# Designing a nanobody against a Rhodospirillales STAS domain

The site on this STAS domain-containing protein from Rhodospirillales posed a problem of mixed chemistry. Its strands and loops placed hydrophobic side chains among hydroxyl groups, an aspartate and several arginines, so a binder had to cover nonpolar surface without stranding the polar groups beside it.

Target sequence: MDYAFTTIEGCDGILLSGRCTYEDGTRFHDMLRDWDFAASPKVPIDLRFVTFIDSAAIGMMFILANRCREAGGHIIASGAAPHILRALRRAALDRYMEFR

Starting nanobody (VHH) sequence: DVQLVESGGGLVQAGGSLRLSCAASGFTGYVPFEYWGRQAPGKGREWVSGINLVDDATAYASSVKGRFTISRDNAKNTLYLQMNNLKPEDTALYYCVKNVADDEDELLGGGSSDYWGQGTQVTVSS

Modelled complex:
Amino acid sequence: MDYAFTTIEGCDGILLSGRCTYEDGTRFHDMLRDWDFAASPKVPIDLRFVTFIDSAAIGMMFILANRCREAGGHIIASGAAPHILRALRRAALDRYMEFR
Amino acid sequence: DVQLVESGGGLVQAGGSLRLSCAASGFTGYVPFEYWGRQAPGKGREWVSGINLVDDATAYASSVKGRFTISRDNAKNTLYLQMNNLKPEDTALYYCVKNVADDEDELLGGGSSDYWGQGTQVTVSS
């Protein structure tokens, strides 16, 4: 998994890329450490470059959503391929973030 | 005999331009996206720019947006990064990454792999 901080529809946001798996814990922690949750109440996430996501990485997405909610914000995830979106919805992640 | 070969790096003064190329050979199968990454000495790797080959959407890290342009020549199977208005902080090893699956069904099953080039050095002097 790789990530970028970018601008999505005029907001500071996060792009995720590649295979998101249990092996990405360190990179995910680095991303959370470097993201300013307090400055960005609306967090757009671009999923157009994600090809696979396992249950551990979905758990990491829950951590991200909870950190955003604790700061008074929310996540808008967009561009997920159909198989990615199905995996996220089966895990009920749509109760913790908006999918577009 | 799958290969990704980057080229076009070099030494350039701040404000200058470079065009990077990533020539791909030996790839068969389904390729949903390609991207450029970079790594400066003593720092973690950074995602720079990508192109989604399904819908031709492009994306850029905020640090390079407006200065860098990703493009692809499908006939040559070559990915490009046009880098304008280069800054000393752009100094890094630039590498391309190609995500490949046997077909779309293998991609859906998580059977894709990332292939990495060796990189081409870009050095921007102040």

All structures and binding outcomes here were computed, and none was measured. Numbering runs sequentially along each chain and follows no antibody scheme.

In the starting model, the nanobody's framework lay along the target's N-terminal strand, with binder Trp47 against target Asp2, Ala4, Leu15, Ser17 and Phe49. CDR1 and CDR2 met at target Phe49, while CDR3 reached target Arg19, Thr51 and His83. In each round, a script made changes to the parent, the best design up to that point.

## Round 1: G110V and S112Y

The G110V, S112Y variant was predicted to bind less tightly than the parent. Both CDR3 residues had hydrogen-bonded through their backbones to target Arg19, and both bonds disappeared. Val110 found no steady contact, while Tyr112 settled on target Thr51 and binder Leu107 left it. The new packing apparently did not repay the lost bonds.

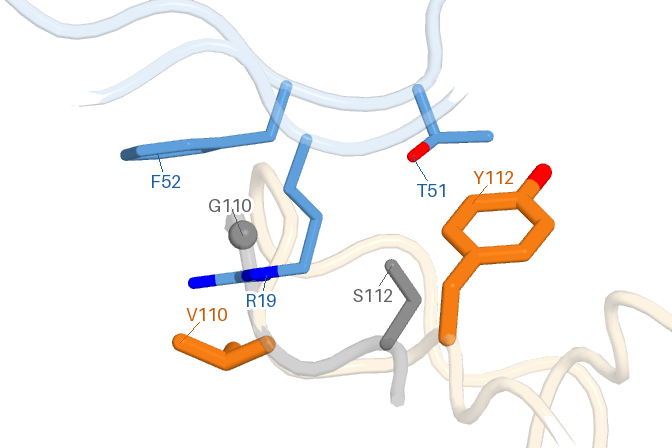
G110V and S112Y near target Arg19, Thr51 and Phe52, with old side chains in gray, new ones in orange and target residues in blue. Here and below, any dashes link polar atoms that lie close in one sampled model; the discussion ignores those that don't recur across predictions.

## Round 2: F33Y and T58S

After F33Y and T58S, the modelled interface was plausibly as stable as before. In CDR1, Tyr33 kept the phenylalanine's packing on target Phe49 and Thr51 but not Gly18. In CDR2, Ser58 only grazed target Arg48, as the threonine had. Binder Asp55 gained a salt bridge to that arginine, without evident net benefit.

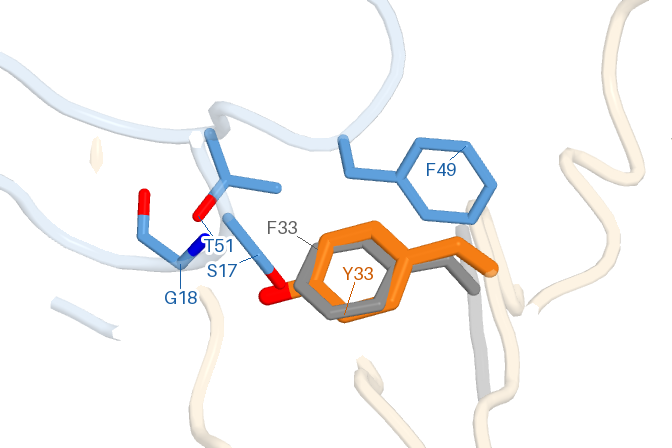
F33Y beside target Ser17, Gly18, Phe49 and Thr51.

## Round 3: P32G, Y35L and D114R

P32G, Y35L and D114R brought a large predicted loss in affinity, and no reliable complex emerged. In the parent, Tyr35 of CDR1 hydrogen-bonded to target Asp2, which a leucine side chain cannot do. Binder Pro32 and Asp114 had only brushed target Thr51 and Gly18, respectively, though added flexibility or the reversed charge could also have mattered.

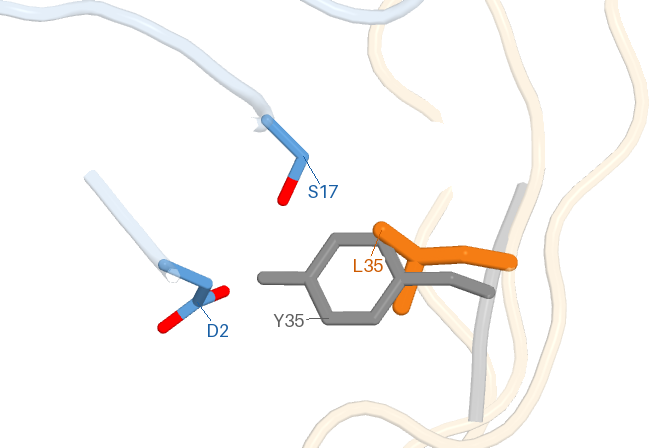
Y35L near target Asp2 and Ser17.

## Round 4: A59D, L108F and G110D

With A59D, L108F and G110D, predicted binding came out far weaker, with no dependable pose. Binder Ala59 had rested on target Phe49, Leu108 on target His83, and Gly110 had bonded to target Arg19. A carboxylate against the phenylalanine ring was one plausible liability, but the changes could not be separated.

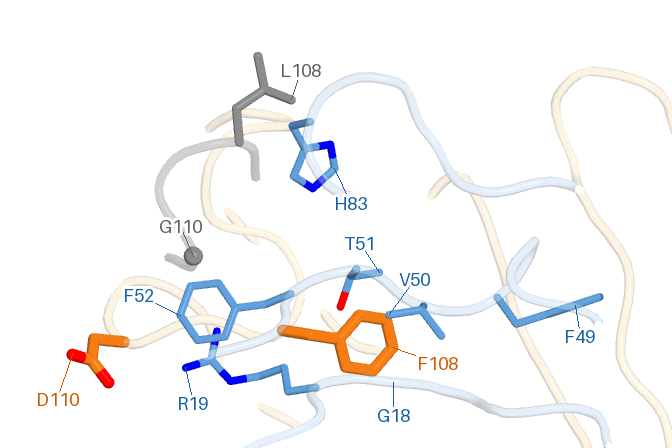
L108F and G110D laid onto the parent's pose, near target Arg19, Phe52 and His83.

## Round 5: G50P, G109K and G110P

The G50P, G109K, G110P variant was expected to bind much less tightly and could not be placed with confidence. Binder Gly50 had lightly touched target Phe49, and Gly109 target Phe52. Proline restricts the backbone and lacks an amide hydrogen, so it may have distorted CDR2 or the CDR3 turn that bonded to target Arg19.

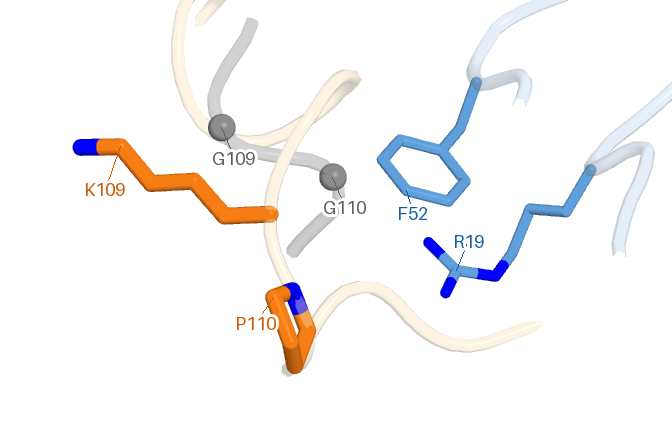
G110P and G109K laid onto the parent's pose, beside target Arg19 and Phe52.

## Round 6: A59Y and G110N

The interface after A59Y and G110N was predicted to be far less stable, and its geometry remained unresolved. Tyrosine may have been too large for the space binder Ala59 filled against target Phe49. Asn110 might also have disturbed the backbone bond to target Arg19.

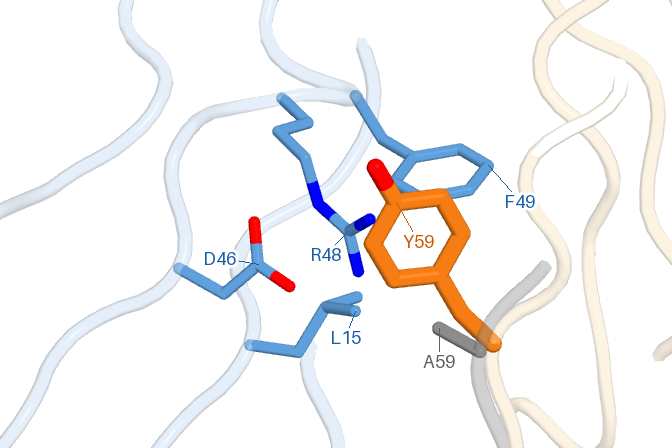
A59Y laid onto the parent's pose, among target Leu15, Asp46, Arg48 and Phe49.

## Round 7: N52L and G109H

N52L and G109H gave a predicted gain in affinity. In CDR2, Asn52 had hydrogen-bonded to the backbone of target Arg48, whereas Leu52 packed against Arg48 and Phe49. Leucine suits an aromatic ring and the aliphatic stem of an arginine. Binder Thr58 gained a backbone hydrogen bond with Arg48 and Pro32 met target Thr51, although Trp47 left target Asp2.

His109, like the glycine, only skimmed target Phe52, making Leu52 the likelier but unproven contributor. Both changes entered the new parent.

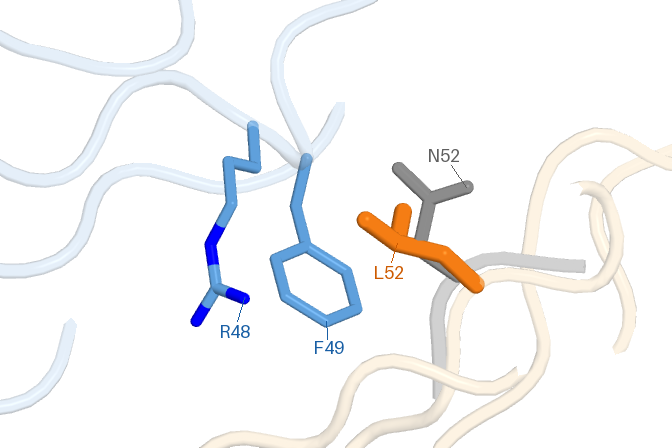
N52L against target Arg48 and Phe49.

## Round 8: F33Y and L107Y

With F33Y and L107Y, computed binding came out about equal to the parent's. Binder Tyr33 again gave up target Gly18, while Tyr107 in CDR3 extended the leucine's contact with target Thr51 to His83. Binder Trp47 and Ser112 gained contacts, but Pro32 and Thr58 lost their recent ones, perhaps an even trade. Neither change was kept.

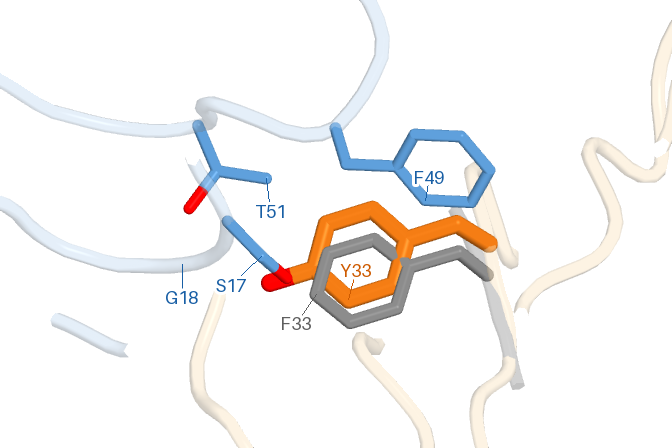
F33Y with target Ser17, Gly18, Phe49 and Thr51.

## Round 9: Y35F, L52Y and L108M

The Y35F, L52Y, L108M variant was predicted to bind far less tightly. Binder Phe35 lacked the hydroxyl that had bonded to target Asp2. Tyr52 lost the leucine's close fit on target Arg48 and Phe49, and Met108 hardly reached target His83. Every changed position loosened, suggesting that hydrophobicity was no substitute for shape or a polar partner.

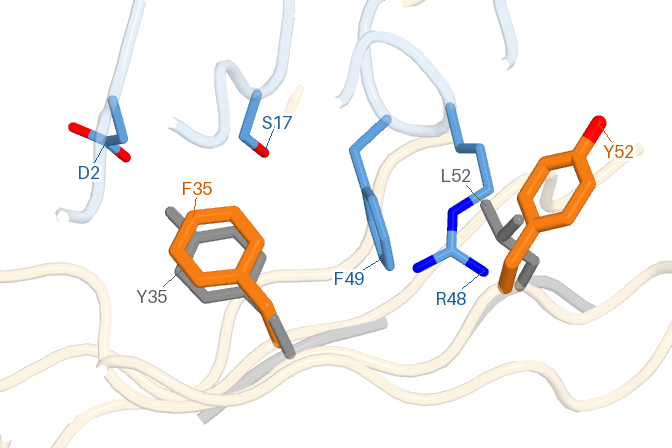
L52Y and Y35F with target Asp2, Ser17, Arg48 and Phe49.

## Round 10: G50R and T58R

After G50R and T58R, the predicted interface was far less stable, with no credible docking. Binder Gly50 had lain near target Phe49, and Thr58 had made a backbone hydrogen bond with target Arg48. The long, positive side chains may have crowded this patch or been repelled by Arg48.

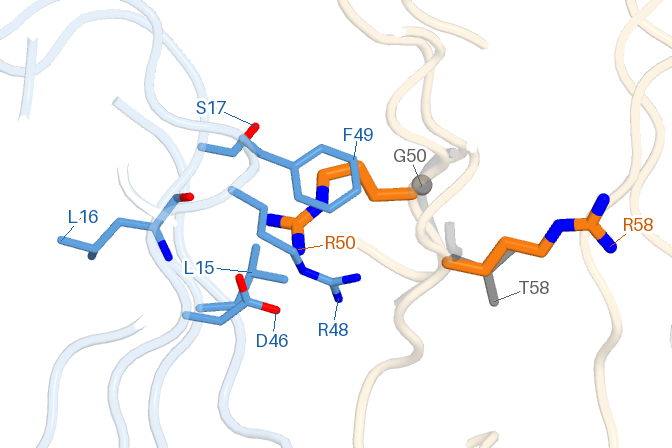
G50R and T58R laid onto the parent's pose, near target Leu15, Ser17, Asp46, Arg48 and Phe49.

## Round 11: F33Y and Y35R

F33Y and Y35R produced a gain in predicted affinity. Binder Arg35 replaced a neutral hydrogen bond to target Asp2 with a salt bridge and packing. Binder Arg45 and Trp47 also closed on Asp2, and Ser112 bonded to target Thr51. Tyr33 kept the phenylalanine's contacts, and both earlier variants carrying it had tied, so charge pairing was the more probable cause. Both changes were carried forward.

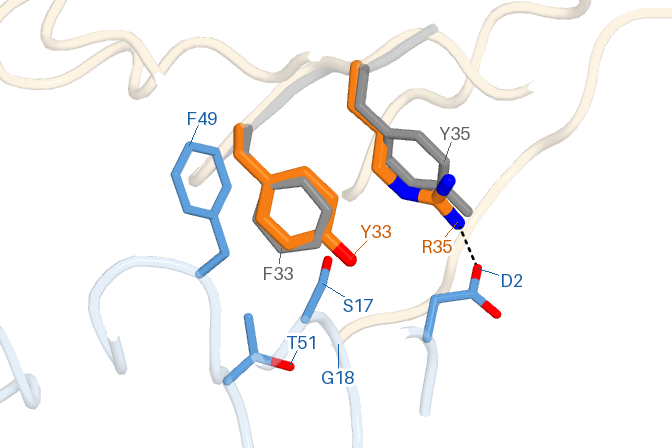
F33Y and Y35R with target Asp2, Ser17, Gly18, Phe49 and Thr51.

## Round 12: Y33F and A57S

With Y33F and A57S, modelled binding was about level with the parent's. Binder Phe33 covered the same target Gly18, Phe49 and Thr51, further suggesting that the hydroxyl mattered little. Ser57 in CDR2 turned a glancing contact with target Arg48 into a hydrogen bond, while binder Arg45 and Trp47 lost packing on target Asp2. The parent was retained.

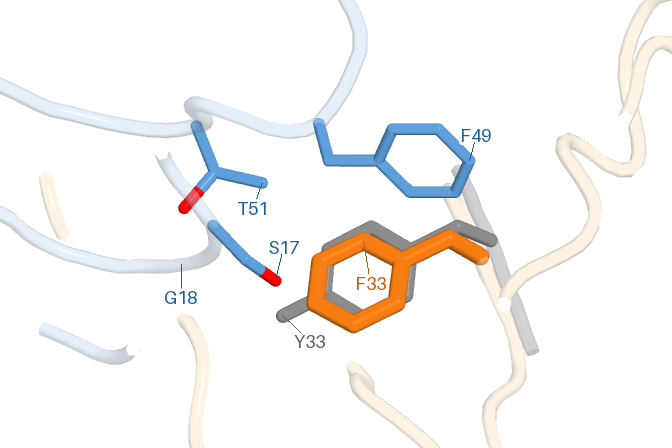
Y33F facing target Ser17, Gly18, Phe49 and Thr51.

## Round 13: A59E and G111Y

The A59E, G111Y variant was expected to bind much less tightly. Binder Glu59 traded target Phe49 for Leu15 and brought its negative charge close to target Asp46, a likely source of repulsion. Tyr111, like the glycine, scarcely touched target Arg19. Every replacement tried for Ala59 was larger and belonged to a poor variant, consistent with limited room.

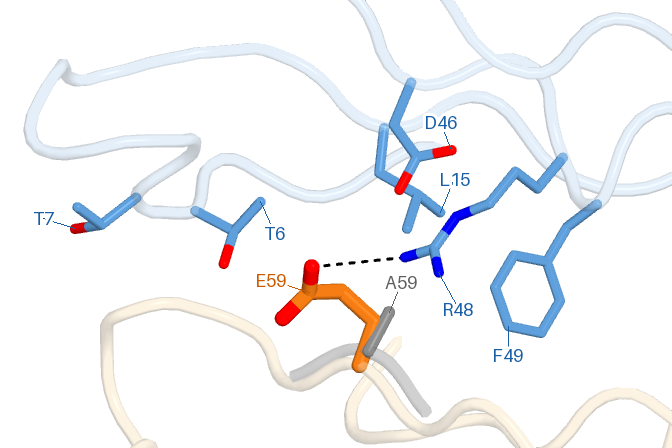
A59E among target Thr6, Thr7, Leu15, Asp46, Arg48 and Phe49.

## Round 14: L107N and L108Q

The computed interface after L107N and L108Q was plausibly as stable as before. The binder's leucines had packed on target Thr51 and His83, and the polar amides made only slight contact. That packing seemed dispensable in this parent, perhaps because the CDR3 edge was open to water. The leucines stayed.

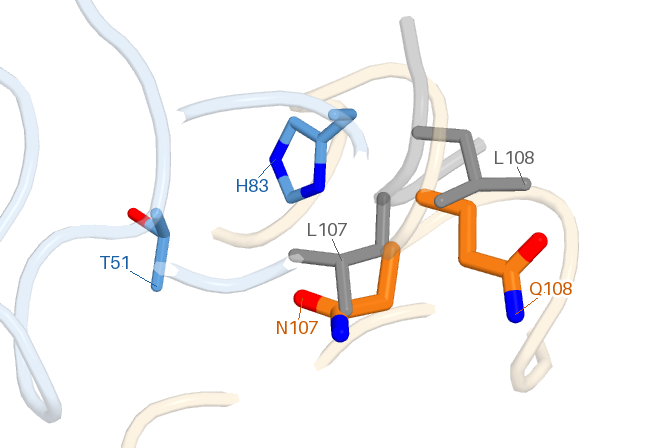
L107N and L108Q near target Thr51 and His83.

## Round 15: G50D and L107E

G50D and L107E led to a large loss in predicted affinity. Binder Asp50 hydrogen-bonded to target Ser17 and pressed on Phe49, while binder Tyr33 lost target Gly18 and Phe49. Glu107 left target Thr51 and found no lasting partner. Since losing that packing had been tolerated in round 14, a partly buried charge at position 50 was the stronger suspect.

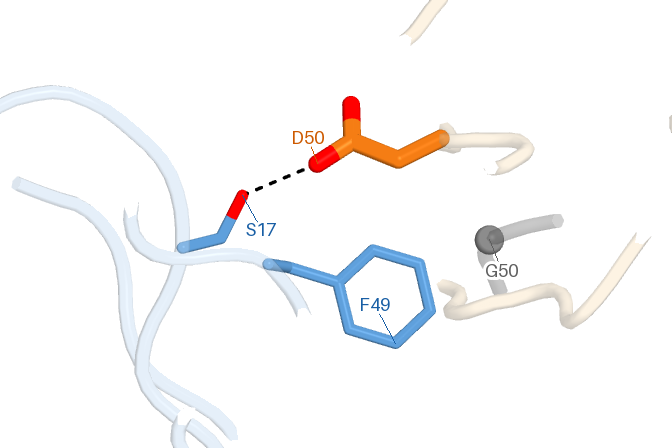
G50D between target Ser17 and Phe49.

## Round 16: G110E and S112D

With G110E and S112D, predicted binding roughly matched the parent's. Binder Asp112 kept the hydrogen bond to target Thr51 and added a salt bridge to target Arg19. Glu110 lost the backbone bond to that arginine, and binder Arg35 lost its salt bridge to target Asp2, so gains and losses may have cancelled. Neither change was adopted, but position 110 evidently did not require glycine.

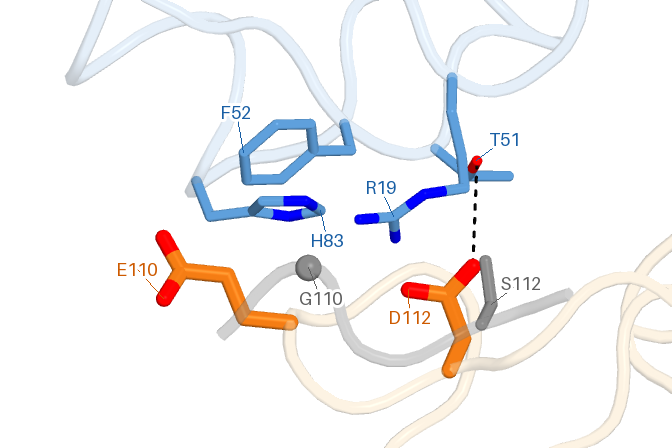
S112D and G110E near target Arg19, Thr51, Phe52 and His83.

## Round 17: Y33A, L107Y and L108I

The Y33A, L107Y, L108I variant was predicted to bind more tightly. Binder Tyr107 spanned target Thr51 and His83, and Ile108 kept the contact with His83. Ala33 surrendered the ring's packing on target Gly18, Phe49 and Thr51, and binder Trp47 also left Phe49. Binder Asn99 meanwhile reached target Thr51, Ser112 bonded to target Arg19, and Lys65 to target Thr6.

The variant with L107Y in round 8 had only tied, so perhaps removing the ring at 33 let CDR3 settle differently. No change was tested alone, and all three passed into the new parent.

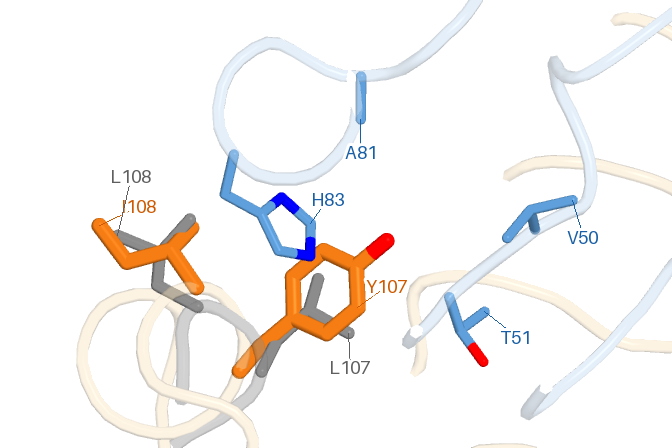
L107Y and L108I with target Val50, Thr51, Ala81 and His83.

## Round 18: V31T and A101L

After V31T and A101L, the modelled interface was plausibly less stable. Neither position, in CDR1 and CDR3 respectively, held a steady target contact before or after. Yet binder Tyr107, Ile108 and Asp114 lost their packing on target Thr51, His83 and Arg19, respectively. Direct contacts offered no cause, though altered loop shape might have been responsible.

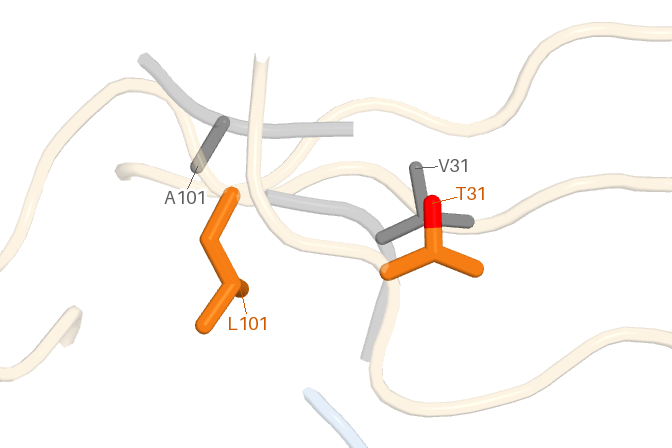
V31T and A101L, with no target residue close enough to be drawn.

## Round 19: G110Y and D114V

G110Y and D114V brought a large drop in expected affinity. Binder Tyr110 gained a backbone hydrogen bond to target Arg19, but Val114 lost the aspartate's packing there and Ser112 lost a hydrogen bond to it. Binder Ile108 also left target His83. Removing a negative charge beside the arginine, or adding bulk to the turn, may have unsettled CDR3.

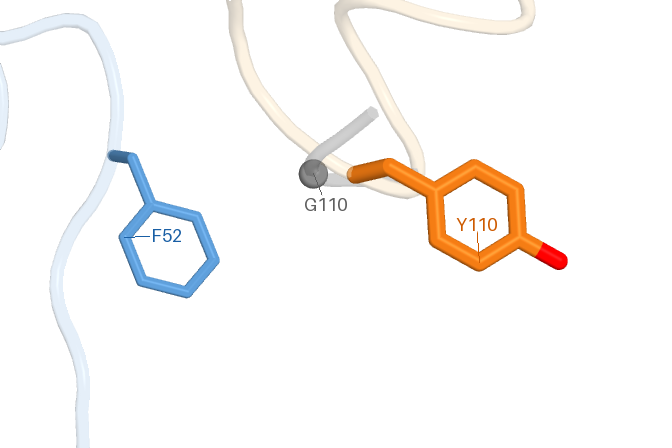
G110Y beside target Phe52.

## The resulting design

The round 17 variant was the best overall, with a confidently modelled interface and far better predicted binding than the start. It carried F33A, Y35R, N52L, L107Y, L108I and G109H.

Final sequence: DVQLVESGGGLVQAGGSLRLSCAASGFTGYVPAERWGRQAPGKGREWVSGILLVDDATAYASSVKGRFTISRDNAKNTLYLQMNNLKPEDTALYYCVKNVADDEDEYIHGGSSDYWGQGTQVTVSS

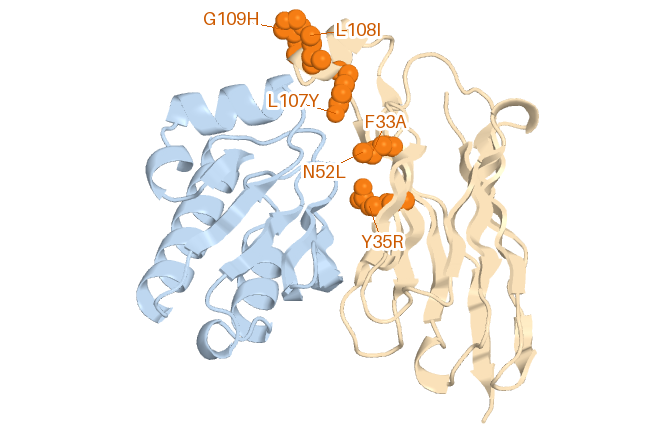
The final complex, with the target in pale blue, the binder in pale orange and side chains that differ from the start as orange spheres.

## What the target wants

The predictions favored positive charge around target Asp2, supplied by binder Arg35 and Arg45; variants with leucine or phenylalanine at 35 fared badly. The unchanged framework provided a broad base, with Trp47 on target Ala4, Leu15 and Ser17, and Tyr60, Ser62 and Lys65 hydrogen-bonding along target Phe5 to Thr7.

Around target Arg48 and Phe49, the models favored leucine at binder 52, glycine at 50 and alanine at 59. Bulk or charge at those last two positions looked best avoided. Position 33 did not need a ring.

In CDR3, the best predicted arrangement put Tyr107 and Ile108 against target Thr51 and His83, although an earlier parent tolerated amides there. Target Arg19 suited a small polar residue at binder 112 and aspartate at 114. Most variants altering Gly110 lost ground, with the glutamate variant the exception, and even changes outside the interface warranted caution. Because changes always came in groups, these single-position preferences remain inferences.